The binder covers two helices of the target, a plasmid stabilization system protein from Verrucomicrobiota, along with parts of the neighbouring strands. This surface mixes aromatic and aliphatic side chains with charged ones. All structures and effects on binding described here are computed predictions, and none has been measured.

Target sequence: MIRELLRSDYFAADFEIAYAWYWRTAGESIARRYLEAVIRSVESLQRIPGQGRPRYFSHPELADIRSWRVAPPFDAHLVFYRCSENAVLLFRLLHGRRNLPSRLLEPPSAD

Starting antibody Fv: VH: QVQLVQSGAEVKKPGASVKVSCKAFGYTFTDDDIHWVRQAPGQGLEWVGWIDTDDGETNYAQKFQGRVTMTRDTSISTAYMELSRLRSDDTAVYYCARRIHYRPRLPIWGQGTMVTVSS VL: DIQMTQSPSSVSASVGDRVTIACRASESVSYYLNWYQQRPGKAPQLLIYATLFLQSGVPSRFSGSGSGTDFTLTINSLQPEDFATYYCQQILTDSLTFGGGTKLEIK

Folding the sequences together gives this model.
Amino acid sequence: MIRELLRSDYFAADFEIAYAWYWRTAGESIARRYLEAVIRSVESLQRIPGQGRPRYFSHPELADIRSWRVAPPFDAHLVFYRCSENAVLLFRLLHGRRNLPSRLLEPPSAD
Amino acid sequence: QVQLVQSGAEVKKPGASVKVSCKAFGYTFTDDDIHWVRQAPGQGLEWVGWIDTDDGETNYAQKFQGRVTMTRDTSISTAYMELSRLRSDDTAVYYCARRIHYRPRLPIWGQGTMVTVSS
Amino acid sequence: DIQMTQSPSSVSASVGDRVTIACRASESVSYYLNWYQQRPGKAPQLLIYATLFLQSGVPSRFSGSGSGTDFTLTINSLQPEDFATYYCQQILTDSLTFGGGTKLEIK
Repeated sequence: MIRELLRSDYFAADFEIAYAWYWRTAGESIARRYLEAVIRSVESLQRIPGQGRPRYFSHPELADIRSWRVAPPFDAHLVFYRCSENAVLLFRLLHGRRNLPSRLLEPPSAD
Repeated sequence: QVQLVQSGAEVKKPGASVKVSCKAFGYTFTDDDIHWVRQAPGQGLEWVGWIDTDDGETNYAQKFQGRVTMTRDTSISTAYMELSRLRSDDTAVYYCARRIHYRPRLPIWGQGTMVTVSS
Repeated sequence: DIQMTQSPSSVSASVGDRVTIACRASESVSYYLNWYQQRPGKAPQLLIYATLFLQSGVPSRFSGSGSGTDFTLTINSLQPEDFATYYCQQILTDSLTFGGGTKLEIK
């Protein structure tokens, strides 16, 4: 059974920022592969939502979050999501750099 | 706040030309492409072409090649579509739409311009 | 050019129903598939881009799926305001093409 997919506005904005960055810096062909990798990763979570790594951030708004790496070669990018029996909620899509708790709470930014 | 505002309705005779304008507000006009899409009464959407507003490069649907000319005036943030040798089946609403730079979507559309071709 | 074929051409459904609209491309468009809603007398409005991403402000009852040549738009729990015509559109190539449209009528 494939769960319903819910997506936050922040997840969509995170994707667009990364997609445009890949296009500008590495060309449309690489940006296309990033899009394909993100979608394949999301579809995998719809089938097996429990496969993502549980994250234990202290901030209350970050309770019950899991992370899942985008498919190679884009595995520096993480999908942050929550799941239930009936749905997968995509929360953020961030490069796995320092300061994840603050970045998870802040609006998307190209900087 | 971001919007595209098109020129008013036109009535033309067969064989004439029409020039529709599309003025951009609320963003940097030269950062994006302007697409033109038409819709005949009761029919679906048909892509006409696009113009790169920065360098003026164009790409036209093969059906319109030789009859359509897309231009822009960057000083007034306005794109134009001119369709020549009009026929009655060119009667349609003509839309302009913005493709955001480095993004795979057309999120902002003008209100449309009705062009009627009749004798 | 890549031809886009939509089915059905029209559908009638009741408020609260689940509706699925199909779109088929004549050759692969990868995930470069958008969906638009058009209400009578209005310009098209973007609903979904790149197969599954909702445009800002679009209700979560709208969803998209598919890849390559076969795509679907699904409306969960149909609302009265969803009466409109829906168009798919490929954006893989520089020469964009639209599907023929699916008119959704609410009983």

Residues are numbered sequentially along each chain, without an antibody numbering scheme. At the outset, heavy-chain CDR-H3 lies against target E16, Y19, A20, W23 and R24. Light-chain CDR-L1 follows the target helix from R32 to I39, while CDR-L2 reaches target R7, F11 and F15. Each round is made from, and compared with, the baseline, meaning the best design so far.

## Round 1: heavy-chain 103

In this model, heavy-chain R103S appears to leave the binder better at binding the target. The arginine rests against target E16 and forms a salt bridge with it, whereas serine makes a hydrogen bond to the same residue. Elsewhere, light-chain N76 gains a hydrogen bond to target E4. Heavy-chain R105 already pairs with target E16, so a second long, flexible cation may be unnecessary. The mutation joins the baseline.

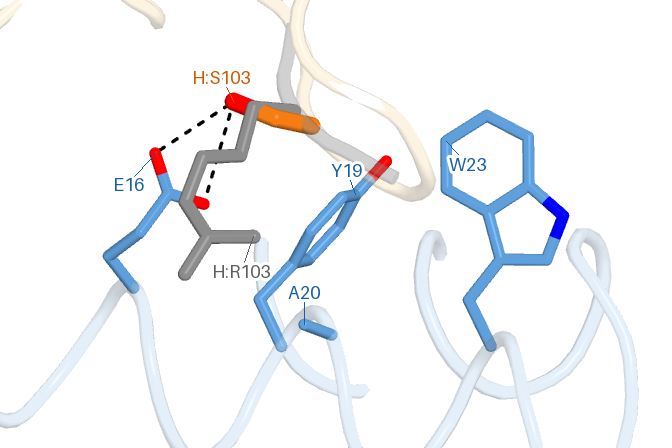
Heavy-chain R103S, with the old side chain gray, the new one orange, and target E16, Y19, A20 and W23 blue. Only one of the repeated predictions is pictured each time, with dashes for its possible hydrogen bonds; only those that persist from model to model count as bonds in the text.

## Round 2: heavy-chain 100

Heavy-chain I100R is predicted to render the binder neither more nor less potent. Neither side chain at this CDR-H3 position holds a lasting contact with the target, so the added charge has no evident partner there. Contacts shift elsewhere with no clear net effect, and isoleucine stays.

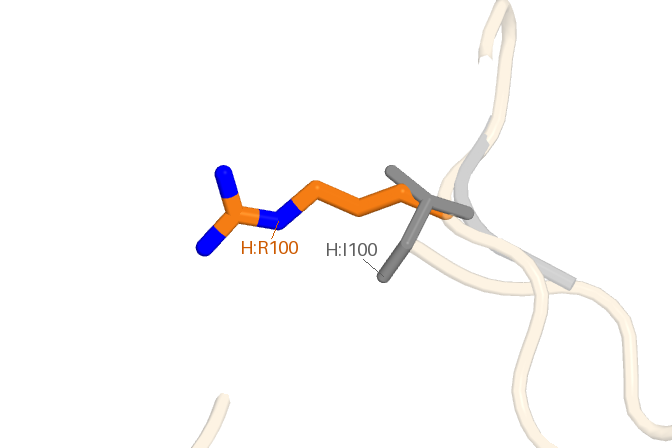
Heavy-chain I100R, with no target residue near enough to draw.

## Round 3: light-chain 92

Were the binder to take on light-chain L92Y, the expected result would be an improvement in binding. The CDR-L3 leucine only grazes target R32, while tyrosine lies against it and adds a hydrogen bond involving the backbone. A flat ring offers arginine a broad surface, which plausibly explains the gain. The tyrosine is carried forward.

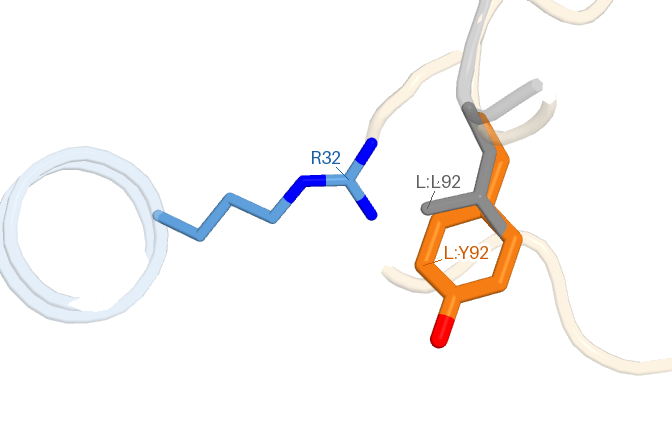
Light-chain L92Y beside target R32.

## Round 4: heavy-chain 103, light-chain 32

With heavy-chain S103M and light-chain Y32T applied, modelled binding is greatly reduced. Methionine trades the hydrogen bond to target E16 for packing against target F15, E16, Y19 and L35. In CDR-L1, threonine loses the tyrosine's hydrogen bond to target Y19 and its contact with L35, and scarcely reaches target R32. Removing the ring is a plausible cost, but the two effects cannot be separated. Neither mutation is kept.

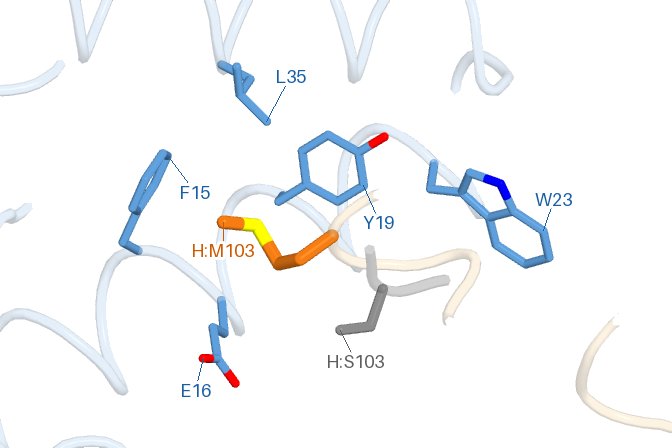
Heavy-chain S103M among target F15, E16, Y19, W23 and L35.

## Round 5: light-chain 30 and 32

Light-chain S30G and Y32F together bring a predicted loss in complex formation. Glycine gives up the serine's hydrogen bond to target E36. Phenylalanine still covers target R32 and L35 but cannot bond to target Y19. Either missing hydroxyl, or both, could be responsible, and the baseline stands.

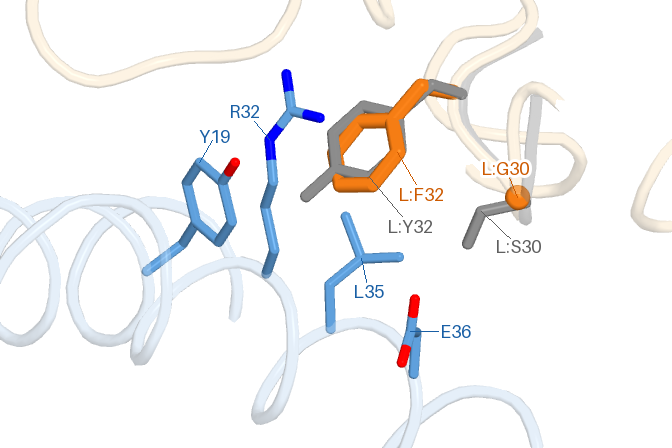
Light-chain S30G and Y32F with target Y19, R32, L35 and E36.

## Round 6: heavy-chain 55

In the model, heavy-chain D55S leaves the binder no better or worse at binding. This CDR-H2 position makes no persistent target contact as aspartate or serine, which fits its indifference to losing a charge. The baseline is unchanged.

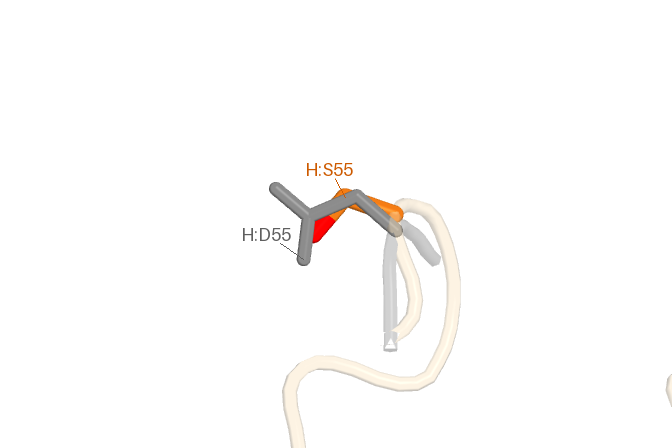
Heavy-chain D55S, with no target residue within drawing range.

## Round 7: light-chain 32

Light-chain Y32N renders the binder less potent in the prediction. Asparagine loses the hydrogen bond to target Y19 and only brushes target R32 and L35. Light-chain I91 gains a backbone hydrogen bond to target R32, but this apparently cannot replace the reach and surface of the ring. Tyrosine stays.

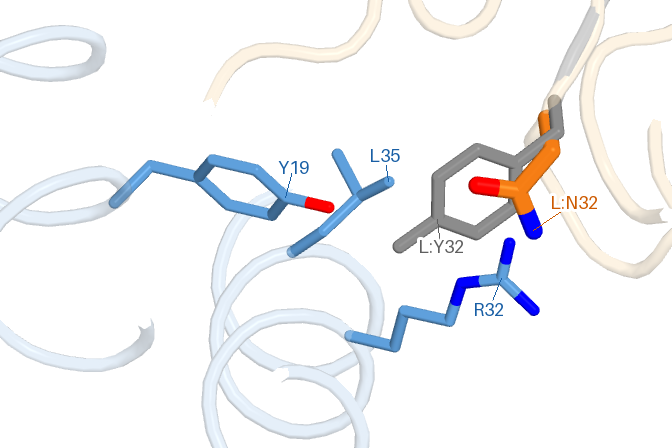
Light-chain Y32N near target Y19, R32 and L35.

## Round 8: heavy-chain 105

Were the binder to adopt heavy-chain R105E, the computed result would be a large loss of binding. The arginine lies against target E16 in a salt bridge, and glutamate would put two negative charges together. Repulsion is a reasonable inference, although the variant cannot be placed reliably on the target and its contacts are unknown. Arginine is retained.

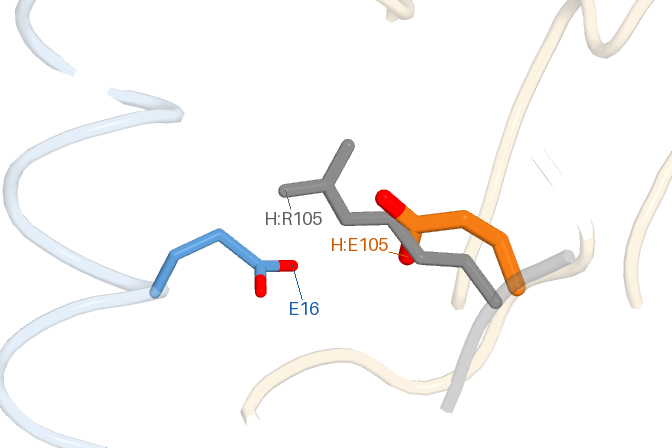
Heavy-chain R105E laid onto the earlier design's pose, beside target E16.

## Round 9: heavy-chain 55 and 104

With heavy-chain D55S and P104V applied, predicted binding is enhanced. The first site remains out of contact, and valine sits against target Y19 as proline does. Since D55S alone is neutral, valine is the likelier contributor, perhaps by freeing the loop backbone from the proline ring. The contacts do not explain the gain, and light-chain Y32 even loses its hydrogen bond to target Y19. Both mutations enter the baseline.

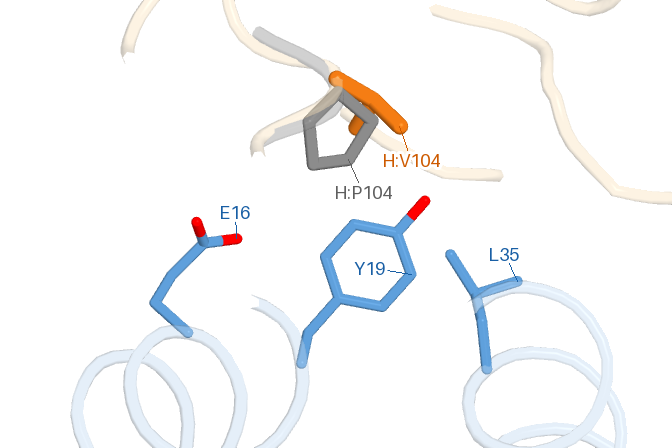
Heavy-chain P104V with target E16, Y19 and L35.

## Round 10: light-chain 56

Light-chain S56F makes no appreciable difference to modelled complex formation. The CDR-L2 serine hardly meets target D9, while phenylalanine rests against it. A nonpolar ring has little to offer a carboxylate, which may be why the extra contact earns nothing. Serine stays.

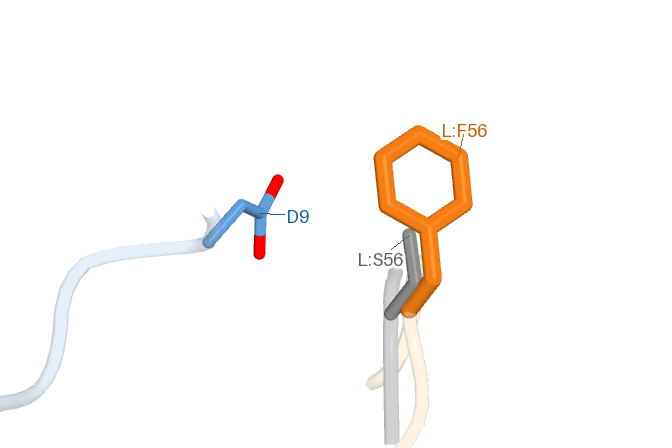
Light-chain S56F beside target D9.

## Round 11: light-chain 32

In this model, light-chain Y32D appears to leave the binder far worse at binding. Aspartate forms a salt bridge with target R32 but gives up the ring's packing on target R32 and L35. Light-chain Y31 also loses a hydrogen bond to target E43. An ion pair seems a poor exchange for aromatic surface, especially beside a leucine. The mutation is dropped.

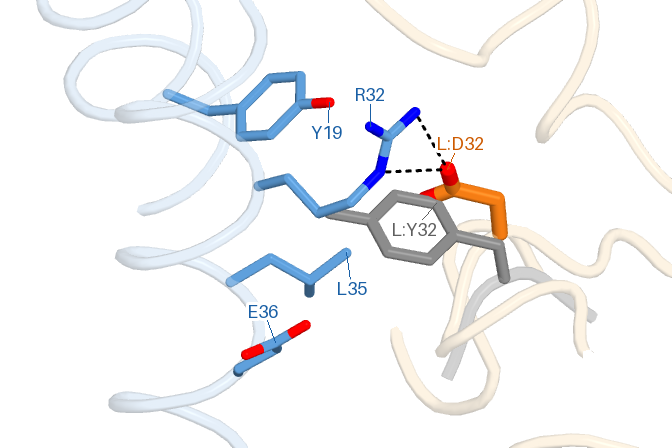
Light-chain Y32D with target Y19, R32, L35 and E36.

## Round 12: light-chain 53

Light-chain F53N is predicted to render the binder much less potent. The CDR-L2 phenylalanine fits against a hydrophobic patch of target F11, F15 and I39. No trustworthy arrangement of the complex emerges with asparagine, presumably because a small polar amide covers that patch poorly. The baseline stands.

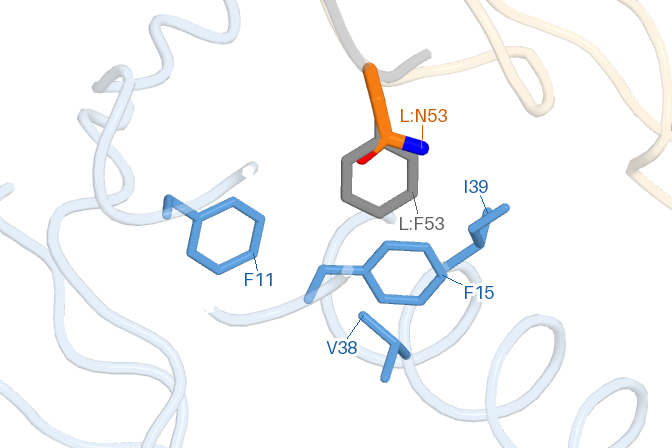
Light-chain F53N laid onto the earlier design's pose, with target F11, F15, V38 and I39.

## Round 13: heavy-chain 32, light-chain 53

Were the binder to take on heavy-chain D32S and light-chain F53W, binding would be expected to improve. The CDR-H1 site has no stable target contact before or after. Tryptophan keeps the contacts with target F11, F15 and I39 and extends to target R7, V38, V42 and L90.

Light-chain Y49 and L54 gain hydrogen bonds to target R7, and light-chain Y32 regains its bond to target Y19. A few contacts lapse, including the bond from heavy-chain S103 to target E16. Fuller coverage of the hydrophobic patch is a plausible explanation, though neither mutation is tested alone. Both are carried forward.

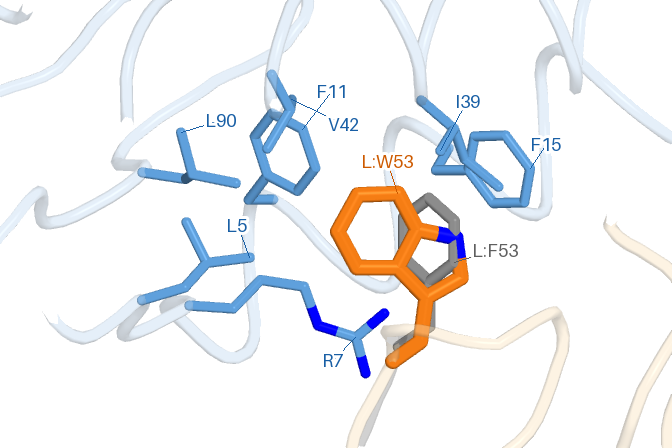
Light-chain F53W among target L5, R7, F11, F15, I39, V42 and L90.

## Round 14: light-chain 92

With light-chain Y92W applied, computed binding is maintained. Tryptophan reproduces the tyrosine's packing and backbone hydrogen bond with target R32. One ring seems to supply all the surface this arginine can use, and tyrosine stays.

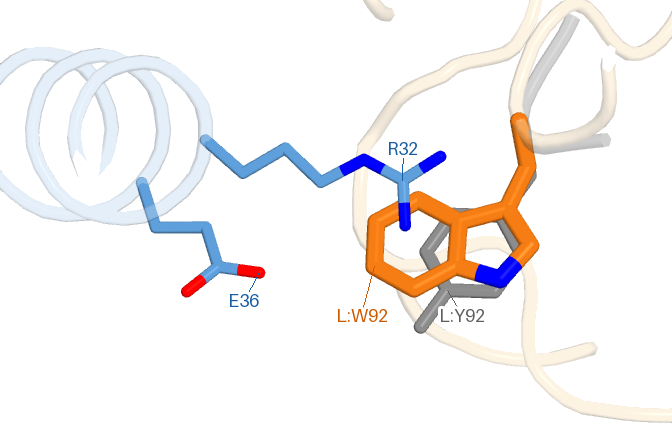
Light-chain Y92W near target R32 and E36.

## Round 15: light-chain 32

For light-chain Y32R, the predicted consequence is weaker complex formation. Arginine preserves packing on target R32 and L35 and adds a salt bridge to target E28. However, it loses the hydrogen bond to target Y19 and brings a positive charge close to target R32. These costs apparently outweigh the new ion pair and a few contacts regained elsewhere, so tyrosine remains.

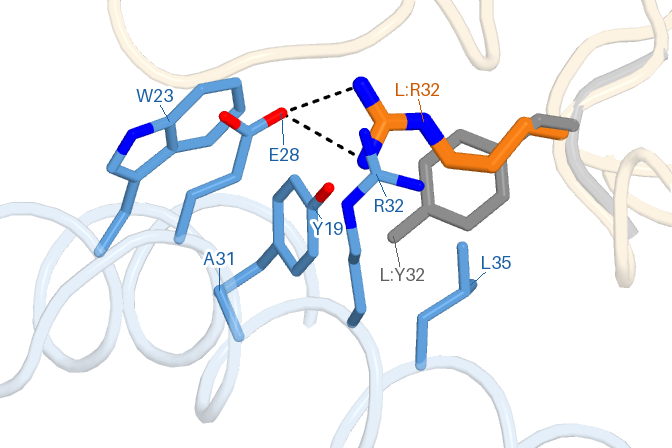
Light-chain Y32R with target Y19, E28, R32 and L35.

## Round 16: heavy-chain 102

In the model, heavy-chain Y102F leaves binding about where it is. Both rings lie across target A20, W23 and R24, suggesting that the hydroxyl adds little at this CDR-H3 position. The baseline is unchanged.

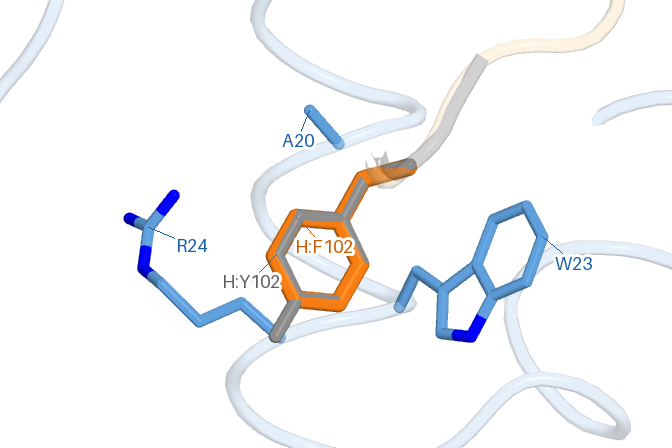
Heavy-chain Y102F against target A20, W23 and R24.

## Round 17: heavy-chain 105, light-chain 53

Heavy-chain R105Y and light-chain W53D are predicted to render the binder far less potent. One removes the salt bridge to target E16, and the other offers a carboxylate to the hydrophobic patch around target F11 and F15. The modelled complex is too uncertain to show new contacts, and either change could be costly. Neither is kept.

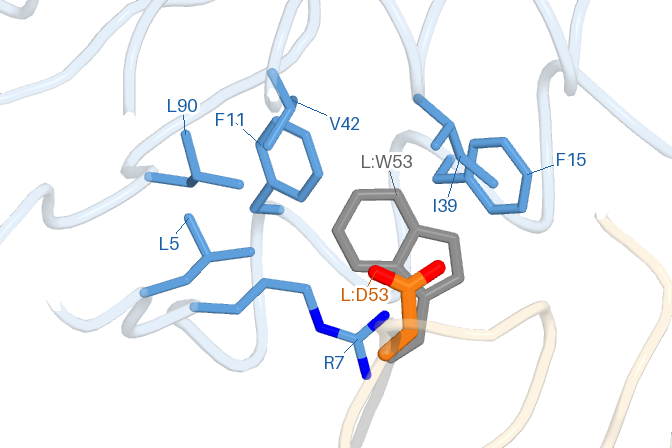
Light-chain W53D laid onto the earlier design's pose, with target R7, F11, F15, I39, V42 and L90.

## Round 18: heavy-chain 102, light-chain 52

Were the binder to adopt heavy-chain Y102L and light-chain L52W, the expected result would be a large loss of binding. The new leucine keeps target A20 and W23 but no longer reaches R24. The CDR-L2 tryptophan keeps target L5 and exchanges I39 for V42 and L90.

Heavy-chain V104 loses its packing on target Y19, and light-chain Y32 and Y49 lose hydrogen bonds to target Y19 and R7, respectively. This suggests a wider shift in fit that cannot be assigned to either mutation alone. Both are dropped.

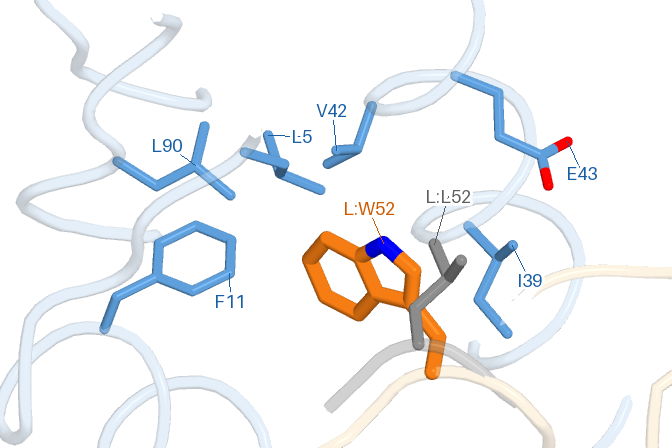
Light-chain L52W among target L5, F11, I39, V42, E43 and L90.

## The resulting design

The best design is the baseline set in round 13, which is predicted to bind far better than the start. It carries heavy-chain D32S, D55S, R103S and P104V with light-chain F53W and L92Y, and its interface is modelled with confidence.

Final sequence: VH: QVQLVQSGAEVKKPGASVKVSCKAFGYTFTDSDIHWVRQAPGQGLEWVGWIDTDSGETNYAQKFQGRVTMTRDTSISTAYMELSRLRSDDTAVYYCARRIHYSVRLPIWGQGTMVTVSS VL: DIQMTQSPSSVSASVGDRVTIACRASESVSYYLNWYQQRPGKAPQLLIYATLWLQSGVPSRFSGSGSGTDFTLTINSLQPEDFATYYCQQIYTDSLTFGGGTKLEIK

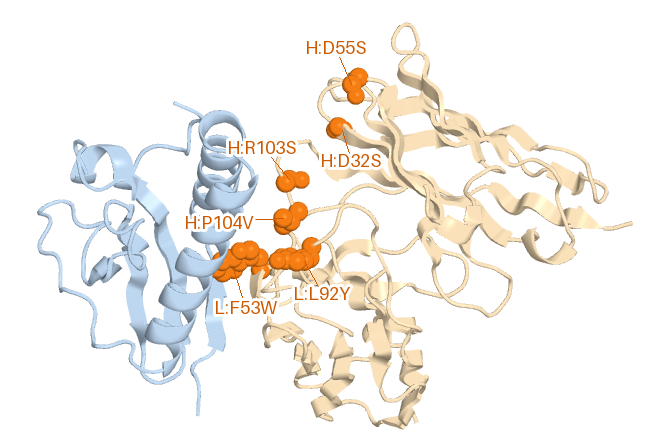
The whole final complex, with the target pale blue, the binder pale orange and side chains that differ from the start as orange spheres.

## What the target favors

The predictions favor aromatic side chains at three light-chain positions. Position 53 suits a large hydrophobic ring, tryptophan in the best design, over target F11, F15 and I39. Position 32 prefers tyrosine, which spans target Y19, R32 and L35, and every variant replacing it fares worse. Position 92 accepts tyrosine or tryptophan against target R32. Light-chain S30, Y31, Y49, L52 and L54 supply the surrounding contacts, though none is varied alone.

On the heavy chain, the predictions favor arginine at 105 opposite target E16, with a small polar serine at 103. They also support tyrosine or phenylalanine at 102 against target W23, and probably valine at 104 against target Y19.

They argue against an acid facing target E16, small polar residues on the hydrophobic patch, and trading light-chain Y32 for a salt bridge. Changing a charge outside the contact surface, or adding a ring against target D9, brings no predicted benefit by itself.